Student: The target is the UPF0122 protein DBX62_10290 from Clostridia: MDKRLRLGLLLDWYGALLTDRQRATLEQSLNEDCSLAEIAEREGVSRQAVRDAILRGEDQLEQYEAKLGFLARDMALIASINEMRKNSADEDMQKGLDALIERIEGNNGI

The starting nanobody, numbered sequentially along its chain, is: QVQLVESGGGLVQAGGSLRLSCAASGSGYIIILMGWYRQAPGKQRELVAAISRRGRIIYADSVKGRFTLSRDNAKNTVYLQMNSLKPEDTAVYYCNVLIVGEYWGQGTQVTVSS

Computed backbone of the complex, before any changes:
């Protein structure tokens, strides 16, 4: 998986565990058209401080995933559901799988 | 069995625009990620843009502000609007979906002349 894609998924799961400033810096770097210089100006810090904050935030998200594994478990659950759909034409099974999908969509993550 | 139908590539002058589309069809799989990768001659395939199930869009740094990914959920289709095209955007563009594993389109050529 591309590093940026993974970081985005980790932010969806764990972004609320970051400080507001850390989360905003990562979101600007990842999803907005913001250079390090623009982020630094907005936050009143050096470009190096922004880079360091991004790297620390990325490492912290990876540490949360290493300990909690919610992204990996959610992806494995979706893969299992897709295998069941592939192997079944049963309408009642499909309805049960739809209900599971709705529960997954209610979770923070993928 | 997921089928991917790509369209919209071609030749364009630098500064021009193209719009790529990719429609996913097949059994009702949950798509985790859907988007575009590109590969220029002699280079590795790289991410261009992708969208997650929850609607988070990720762009490569080289295309931010110029390319816009959008999704039509009713048609299971993603669109890549490519503006301000540069010769370095010349590549084969591949639709990609992540389900149990990755599924790839056949690719569409985008050529940007100077």
């Amino acid at each position: 998986m591309d590093k940026r894609l993974r970081l985005g998924l980790l932010l969806d799961w764990y972004g609320a565990l970051l400080t507001d400033r850390q989360r905003a810096t990562l979101e600007q770097s990842l999803n907005e058209d913001c250079s390090l210089a623009e982020i630094a100006e907005r936050e009143g810090v050096s470009r190096q401080a922004v880079r360091d904050a991004i790297l620390r935030g990325e490492d912290q998200l990876e540490q949360y995933e290493a300990k909690l594994g919610f992204l990996a478990r959610d992806m494995a659950l979706i893969a299992s559901i897709n295998e069941m759909r592939k192997n079944s034409a049963d309408e009642d099974m499909q309805k049960g799988l739809d209900a599971l999908i709705e529960r997954i969509e209610g979770n923070n993550g993928i | 069995q997921v089928q991917l139908v790509e369209s919209g590539g071609g030749l364009v002058q630098a500064g021009g625009s193209l719009r790529l589309s990719c429609a996913a069809s097949g059994s009702g799989y949950i798509i985790i990620l859907m988007g575009w990768y590109r590969q220029a001659p002699g280079k590795q395939r790289e991410l261009v843009a992708a969208i997650s199930r929850r609607g988070r869009i990720i762009y490569a740094d080289s295309v931010k502000g110029r390319f816009t990914l959008s999704r039509d959920n009713a048609k299971n289709t993603v669109y890549l609007q490519m503006n301000s095209l540069k010769p370095e955007d010349t590549a084969v563009y591949y639709c990609n979906v992540l389900i149990v594993g990755e599924y790839w389109g056949q690719g569409t050529q985008v050529t940007v002349s100077s």

Tutor: All structures and outcomes here come from prediction and may not match real binding.

Student: Take p.Ile30Leu/p.Arg53Ser. In CDR1, Ile30 rests against target Ile78, Ile81 and Ile101, its backbone bonding to Asn82; in CDR2, Arg53 pairs with target Glu105. Where is this design predicted to land relative to the parent sequence?

Tutor: Far below it, with no reliable docking. Reshaping a hydrophobic contact or losing the salt bridge could be responsible.

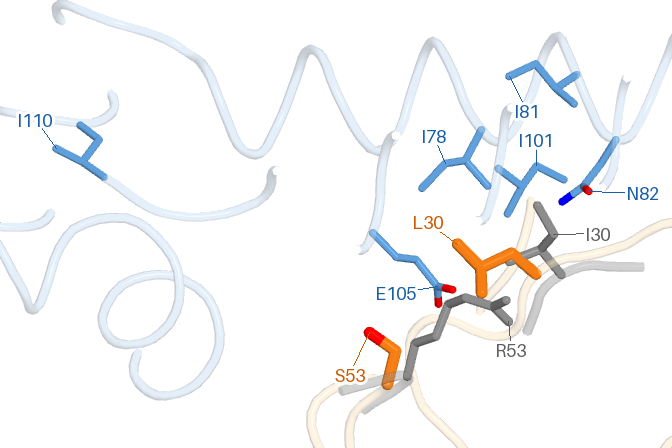
Edits p.Ile30Leu/p.Arg53Ser near target Ile78, Ile101 and Glu105, with old side chains gray, new ones orange and target residues blue. In every panel, a dashed line is a polar contact in that particular model; only those that persist from model to model count as bonds in the text.

Student: In CDR3, Ile99 touches target Asn82, and Val100 touches target Ala79 and Glu83. Any predicted benefit from p.Ile99Thr/p.Val100Asp?

Tutor: Yes, a predicted benefit, and this becomes the parent sequence. Thr99 only grazes Asn82, while Asp100 meets Ala79 and Asn82 and forms a salt bridge with target Lys86. Polar side chains probably suit this polar stretch of helix.

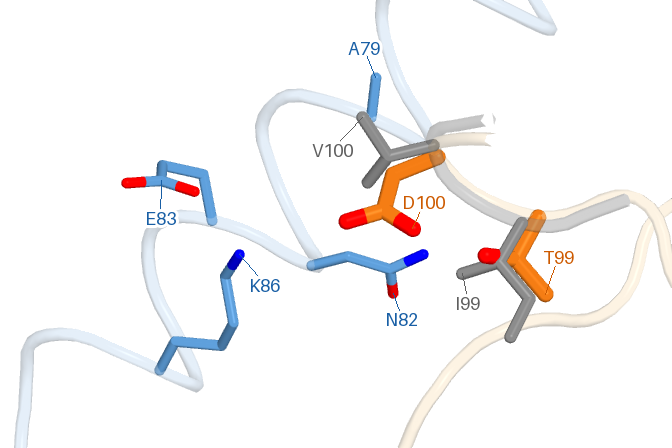
Edits p.Ile99Thr/p.Val100Asp beside target Asn82 and Lys86.

Student: Consider p.Ile30Trp/p.Ser52Gly/p.Arg54Gln. Besides Ile30's hydrophobic contacts, Ser52 brushes target Leu9 and Asp12, and Arg54 bonds to the backbones of target Asp12 and Asn108. Is tighter binding predicted?

Tutor: No, weaker. Trp30 leaves Ile78 and Ile81, Gly52 makes no lasting contact, and Gln54 loses both hydrogen bonds. Any of these could contribute.

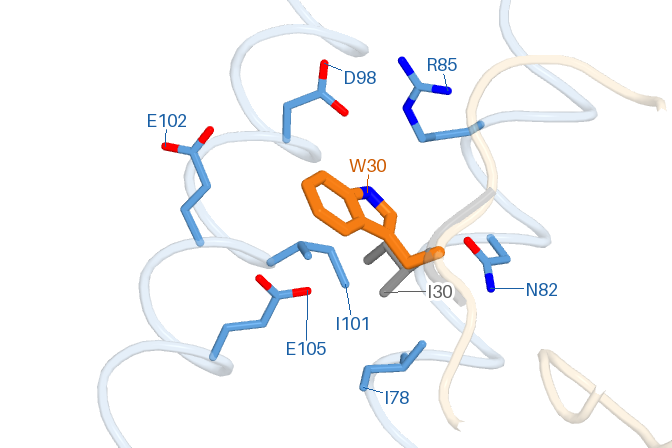
Edit p.Ile30Trp near target Ile78, Asp98 and Ile101.

Student: In CDR2, Ile58 lies against target Arg4, Leu5 and Leu30, and Arg54 has those backbone bonds. Does p.Arg54Gly/p.Ile58Tyr leave predicted affinity intact?

Tutor: No, it drops sharply. Gly54 loses contact, and Tyr58 trades Leu30 for target Gly8. Binder Lys64 also loses its bond to Leu30's backbone, so the ring may fit poorly.

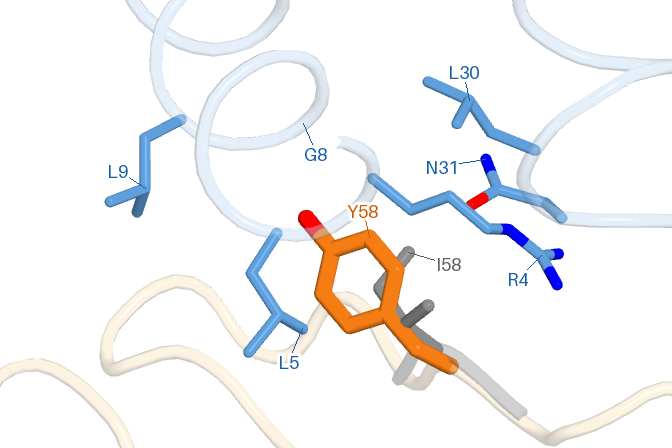
Edit p.Ile58Tyr among target Arg4, Leu5, Gly8 and Leu30.

Student: Tyr29 in CDR1 and Asp100 both touch target Asn82 and Lys86. Does p.Tyr29Val/p.Asp100Ile lose predicted affinity?

Tutor: Yes, a great deal. Val29 hardly reaches the target, and Ile100 sits against Asn82 and Glu83 without a salt bridge. Two hydrophobic side chains seem ill suited to this polar surface.

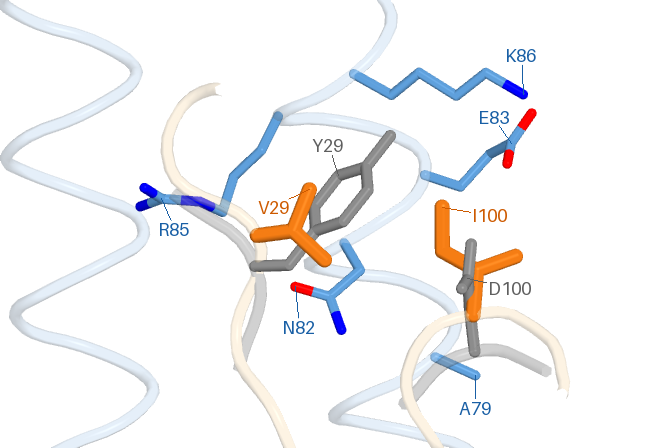
Edits p.Tyr29Val/p.Asp100Ile near target Asn82, Glu83 and Lys86.

Student: CDR2's Arg56 forms salt bridges with target Asp12 and Glu27 and bonds to Gly8's backbone. Tyr29 touches target Asn82 and Lys86, and Arg54 touches Asp12 and Asn108. Where do predictions place p.Tyr29Phe/p.Arg54Ala/p.Arg56Ser?

Tutor: Far below the parent sequence, without a dependable pose. Removing two arginines from an acidic patch is a plausible cause.

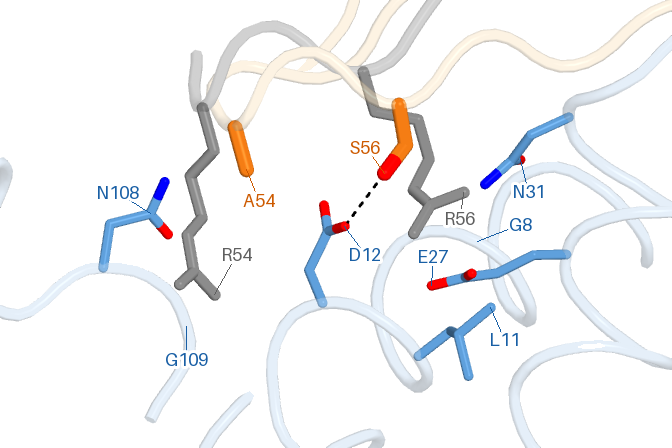
Edits p.Arg54Ala/p.Arg56Ser near target Asp12, Glu27 and Asn108.

Student: Any predicted gain from p.Arg56Tyr/p.Ile58Leu, changing that bridging arginine and the isoleucine on target Leu5 and Leu30?

Tutor: None. It's a severe liability, and the binder's placement becomes uncertain. Tyrosine offers bulk but no positive charge, which may explain it.

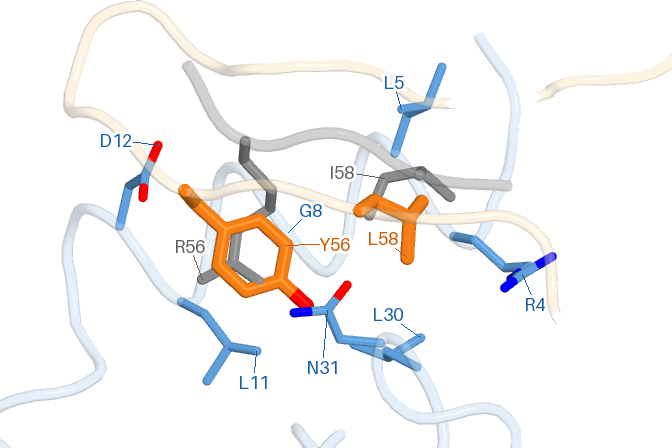
Edits p.Arg56Tyr/p.Ile58Leu near target Leu5, Asp12 and Leu30.

Student: In CDR1, Gly28's backbone bonds to target Arg85, Ile30 meets the target's isoleucines, and Ile32 touches target Met75 and Ile78. Is p.Gly28Tyr/p.Ile30Arg/p.Ile32Phe expected to bind more tightly?

Tutor: No, less tightly. Tyr28 loses the backbone bond, Arg30 pairs with target Glu102, and Phe32 reaches target Leu9 and Leu71. Both leave Ile78, which the new contacts may not repay.

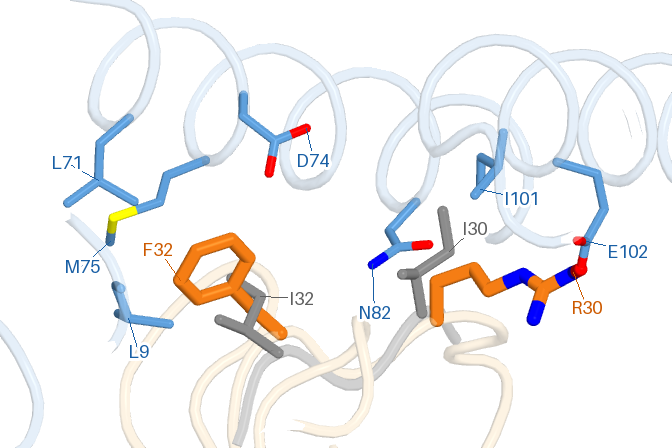
Edits p.Ile30Arg/p.Ile32Phe near target Leu9, Met75 and Glu102.

Student: Does predicted affinity survive p.Tyr29Phe/p.Arg56Ala, which changes the ring on target Asn82 and the arginine between target Asp12 and Glu27?

Tutor: No, it falls steeply, and no trustworthy pose emerges. Arg54 remains this time, so suspicion falls on losing Arg56.

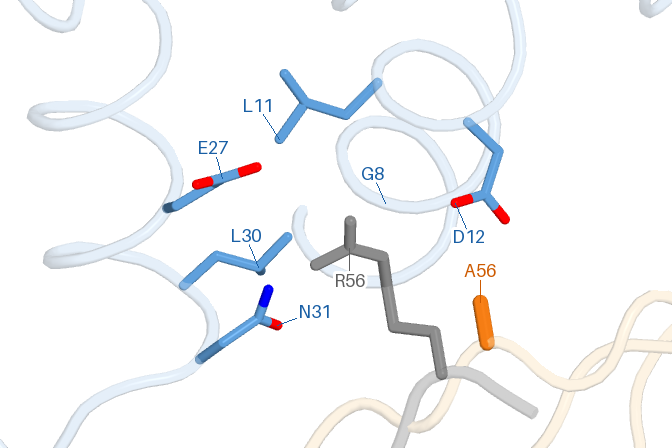
Edit p.Arg56Ala near target Gly8, Asp12 and Glu27.

Student: With Tyr29 against target Asn82 and Lys86, and Ile58 against target Arg4, Leu5 and Leu30, does p.Tyr29Arg/p.Ile58Met cost predicted affinity?

Tutor: No, it is roughly preserved. Arg29 keeps Asn82 but sits near the like-charged Lys86, Met58 keeps only Leu5, and Asp100's salt bridge disappears. The contacts don't explain this tolerance, but that bridge seems dispensable.

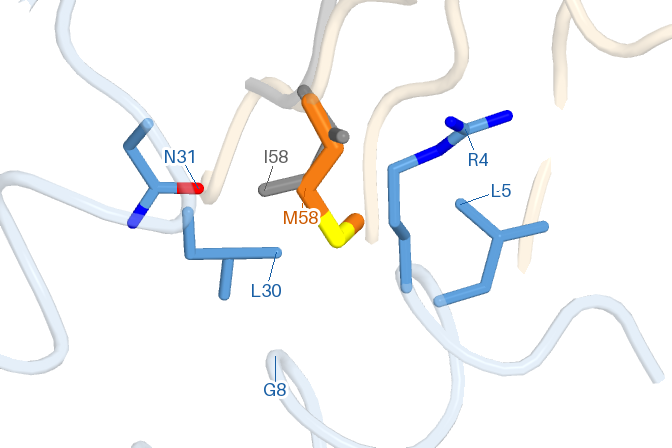
Edit p.Ile58Met near target Arg4, Leu5 and Leu30.

Student: CDR1's Leu33 covers target Met1, Leu5 and Leu9, while Thr99 skims target Asn82. Where is p.Leu33Val/p.Thr99Ser predicted to land?

Tutor: Below the parent sequence. Ser99 gains a hydrogen bond to Asn82, but Val33 keeps only Leu5, which framework Leu47 stops touching. Thinner hydrophobic packing, with nothing replacing it, may be the cost.

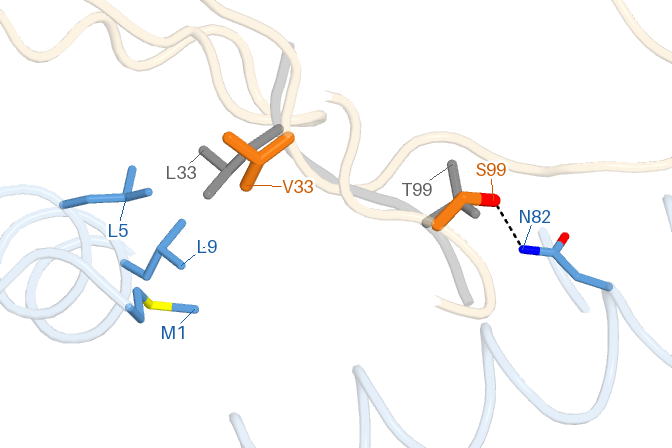
Edits p.Leu33Val/p.Thr99Ser near target Leu5, Leu9 and Asn82.

Student: Any modelled benefit from p.Ile32Met/p.Leu33Asn, where Ile32 touches target Met75 and Ile78 and Leu33 covers that same patch around Leu5?

Tutor: None; it's a liability. Met32 keeps both partners, but Asn33 loses Met1 and Leu9. A polar amide probably suits that greasy patch poorly.

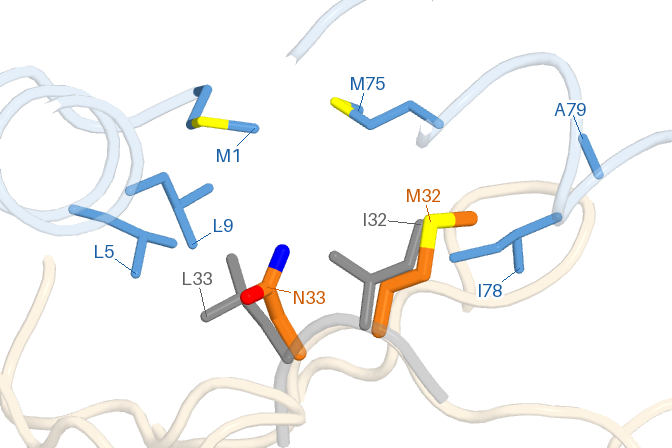
Edits p.Ile32Met/p.Leu33Asn near target Leu5, Leu9 and Met75.

Student: In CDR2, Ala50 and Ile58 touch target Leu5, and Arg56 bridges target Asp12 and Glu27. Is p.Ala50Gln/p.Arg56Lys/p.Ile58Thr predicted to bind more tightly?

Tutor: No, far less tightly, with no convincing pose. Lysine keeps the charge but lacks arginine's broad hydrogen-bonding head. The two polar replacements beside Leu5 could equally be responsible.

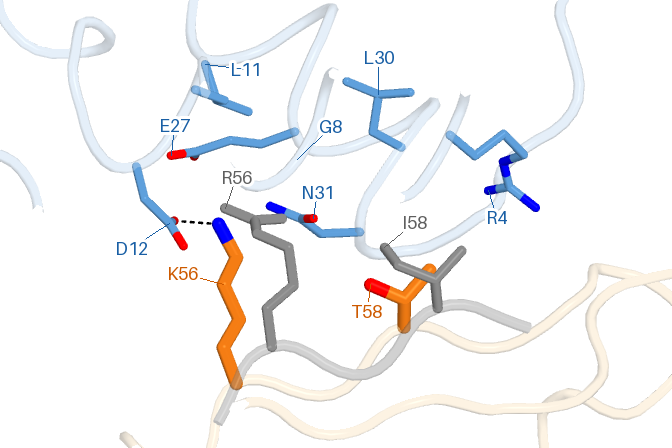
Edits p.Arg56Lys/p.Ile58Thr near target Asp12, Glu27 and Leu30.

Student: Tyr29 leans on target Asn82 and Lys86, and Ser52 just brushes target Leu9 and Asp12. Does p.Tyr29Phe/p.Ser52Thr leave predicted affinity intact?

Tutor: Yes, about intact, so the parent sequence stays. Thr52 packs against Leu9 and hydrogen-bonds to Asp12, while Phe29 scarcely meets Asn82; gain and loss may cancel. Tolerating Phe29 here strengthens the case for Arg56.

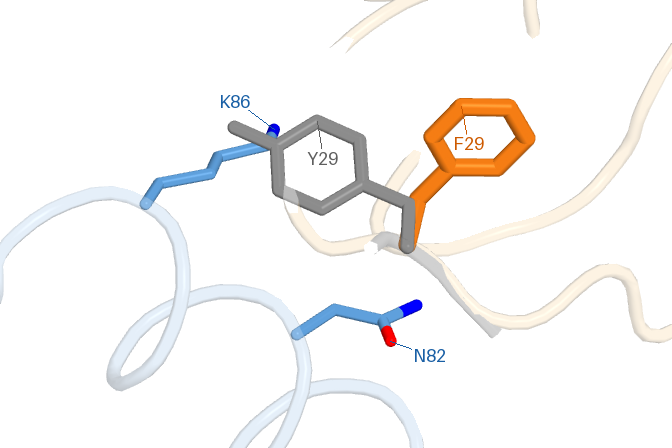
Edit p.Tyr29Phe beside target Asn82 and Lys86.

Student: Ile32 sits on target Met75 and Ile78, and Asp100 pairs with target Lys86. Is p.Ile32Leu/p.Asp100Arg expected to lose affinity?

Tutor: Yes, heavily, and the docking is unreliable. Reversing the charge near Lys86 is the likelier cause, though it isn't isolated.

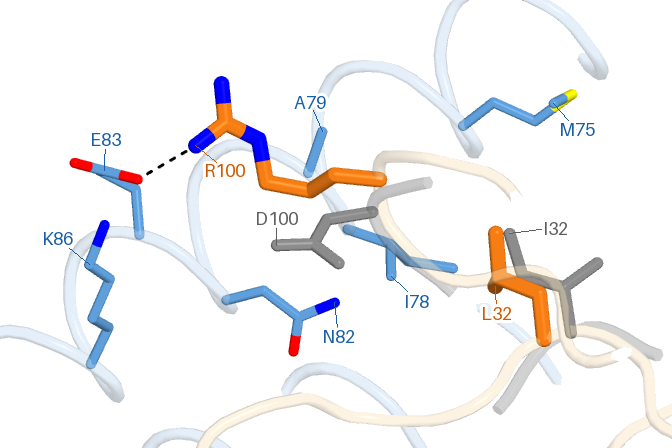
Edits p.Ile32Leu/p.Asp100Arg near target Met75, Ile78 and Lys86.

Student: Leu33 covers target Met1, Leu5 and Leu9; Arg53 pairs with target Asp74 and Glu105 and touches Ile78. Where do predictions put p.Leu33Gly/p.Arg53Tyr?

Tutor: On par with the parent sequence. Gly33 gives up nearly all contact, but Tyr53 nestles among target Leu9, Leu71, Ile78 and Ile104 and hydrogen-bonds to Asp74. Its ring may make up for the lost leucine.

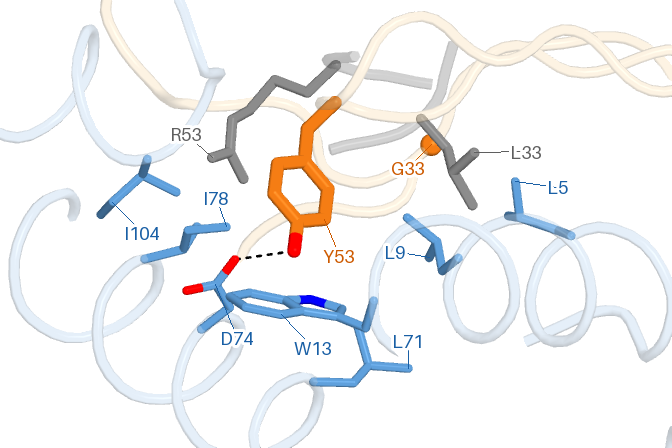
Edits p.Leu33Gly/p.Arg53Tyr near target Leu9, Leu71, Asp74 and Ile104.

Student: Any predicted benefit from p.Tyr29Glu/p.Ile30Lys/p.Asp100His? Tyr29 and Asp100 contact target Lys86, and Ile30 meets the three target isoleucines.

Tutor: None. It's a liability. Glu29 and His100 both miss Lys86. Lys30 pairs with target Asp98 but approaches the like-charged Arg85 and leaves Ile78 and Ile81, again suggesting that hydrophobic packing matters there.

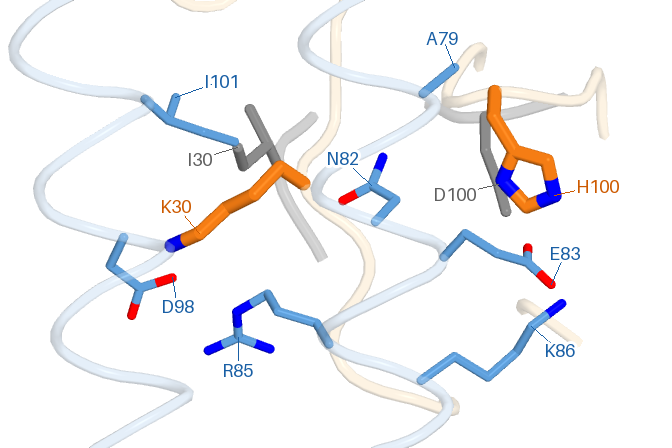
Edits p.Ile30Lys/p.Asp100His near target Arg85, Lys86 and Asp98.

Student: Gly28 bonds to target Arg85 through its backbone, Ile32 touches target Met75 and Ile78, and Ser52 grazes target Leu9 and Asp12. Is p.Gly28Arg/p.Ile32Leu/p.Ser52Thr predicted to bind more tightly?

Tutor: Yes, more tightly, and it becomes the parent sequence. Arg28 keeps the backbone bond and adds one to target Gln94, despite Arg85's nearby positive charge. Leu32 trades Ile78 for Leu9, and Thr52 engages Leu9 and Asp12. Better packing around Leu9 may help, but no edit earns the credit alone.

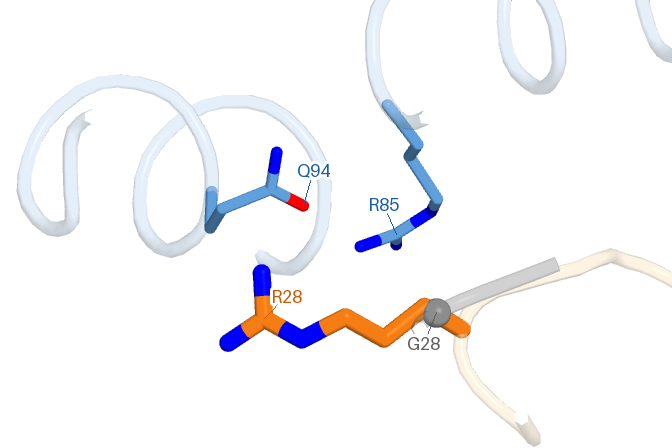
Edit p.Gly28Arg beside target Arg85 and Gln94.

Student: Which design is best overall?

Tutor: That one, carrying p.Gly28Arg/p.Ile32Leu/p.Ser52Thr/p.Ile99Thr/p.Val100Asp. It is predicted to be far better than the start, with moderate confidence in its interface: QVQLVESGGGLVQAGGSLRLSCAASGSRYIILLMGWYRQAPGKQRELVAAITRRGRIIYADSVKGRFTLSRDNAKNTVYLQMNSLKPEDTAVYYCNVLTDGEYWGQGTQVTVSS

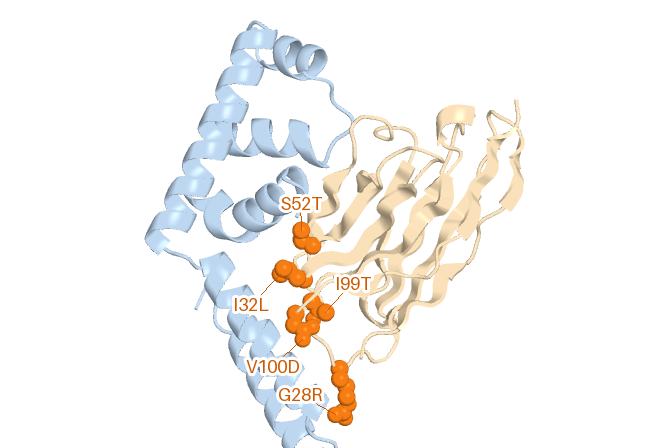
The whole final complex, with the target pale blue, the binder pale orange and side chains differing from the start as orange spheres.

Student: What does this target want from a binder?

Tutor: The predictions favor arginine at binder position 56, between target Asp12 and Glu27. Every design replacing it loses a reliable pose, although each carries other edits. Nearby, they favor Arg54 for the backbone of target Asp12, and Thr52 for both Asp12 and Leu9.

They also favor medium-sized hydrophobic side chains: binder Ile30 on target Ile78 and Ile101, and Leu32, Leu33 and Ile58 along target Leu5, Leu9 and Met75. Against target Asn82, they favor the backbone bond from position 30 and small polar residues, Thr99 and Asp100. Arg28 can reach target Gln94, position 29 tolerates some variety, and position 53 can meet target Asp74 with arginine or, alongside Gly33, tyrosine.

They disfavor designs with bulky or charged residues at 30, a smaller residue at 33 without replacement packing, or isoleucine, histidine or arginine at 100. Because the edits come in groups, these preferences remain inferences.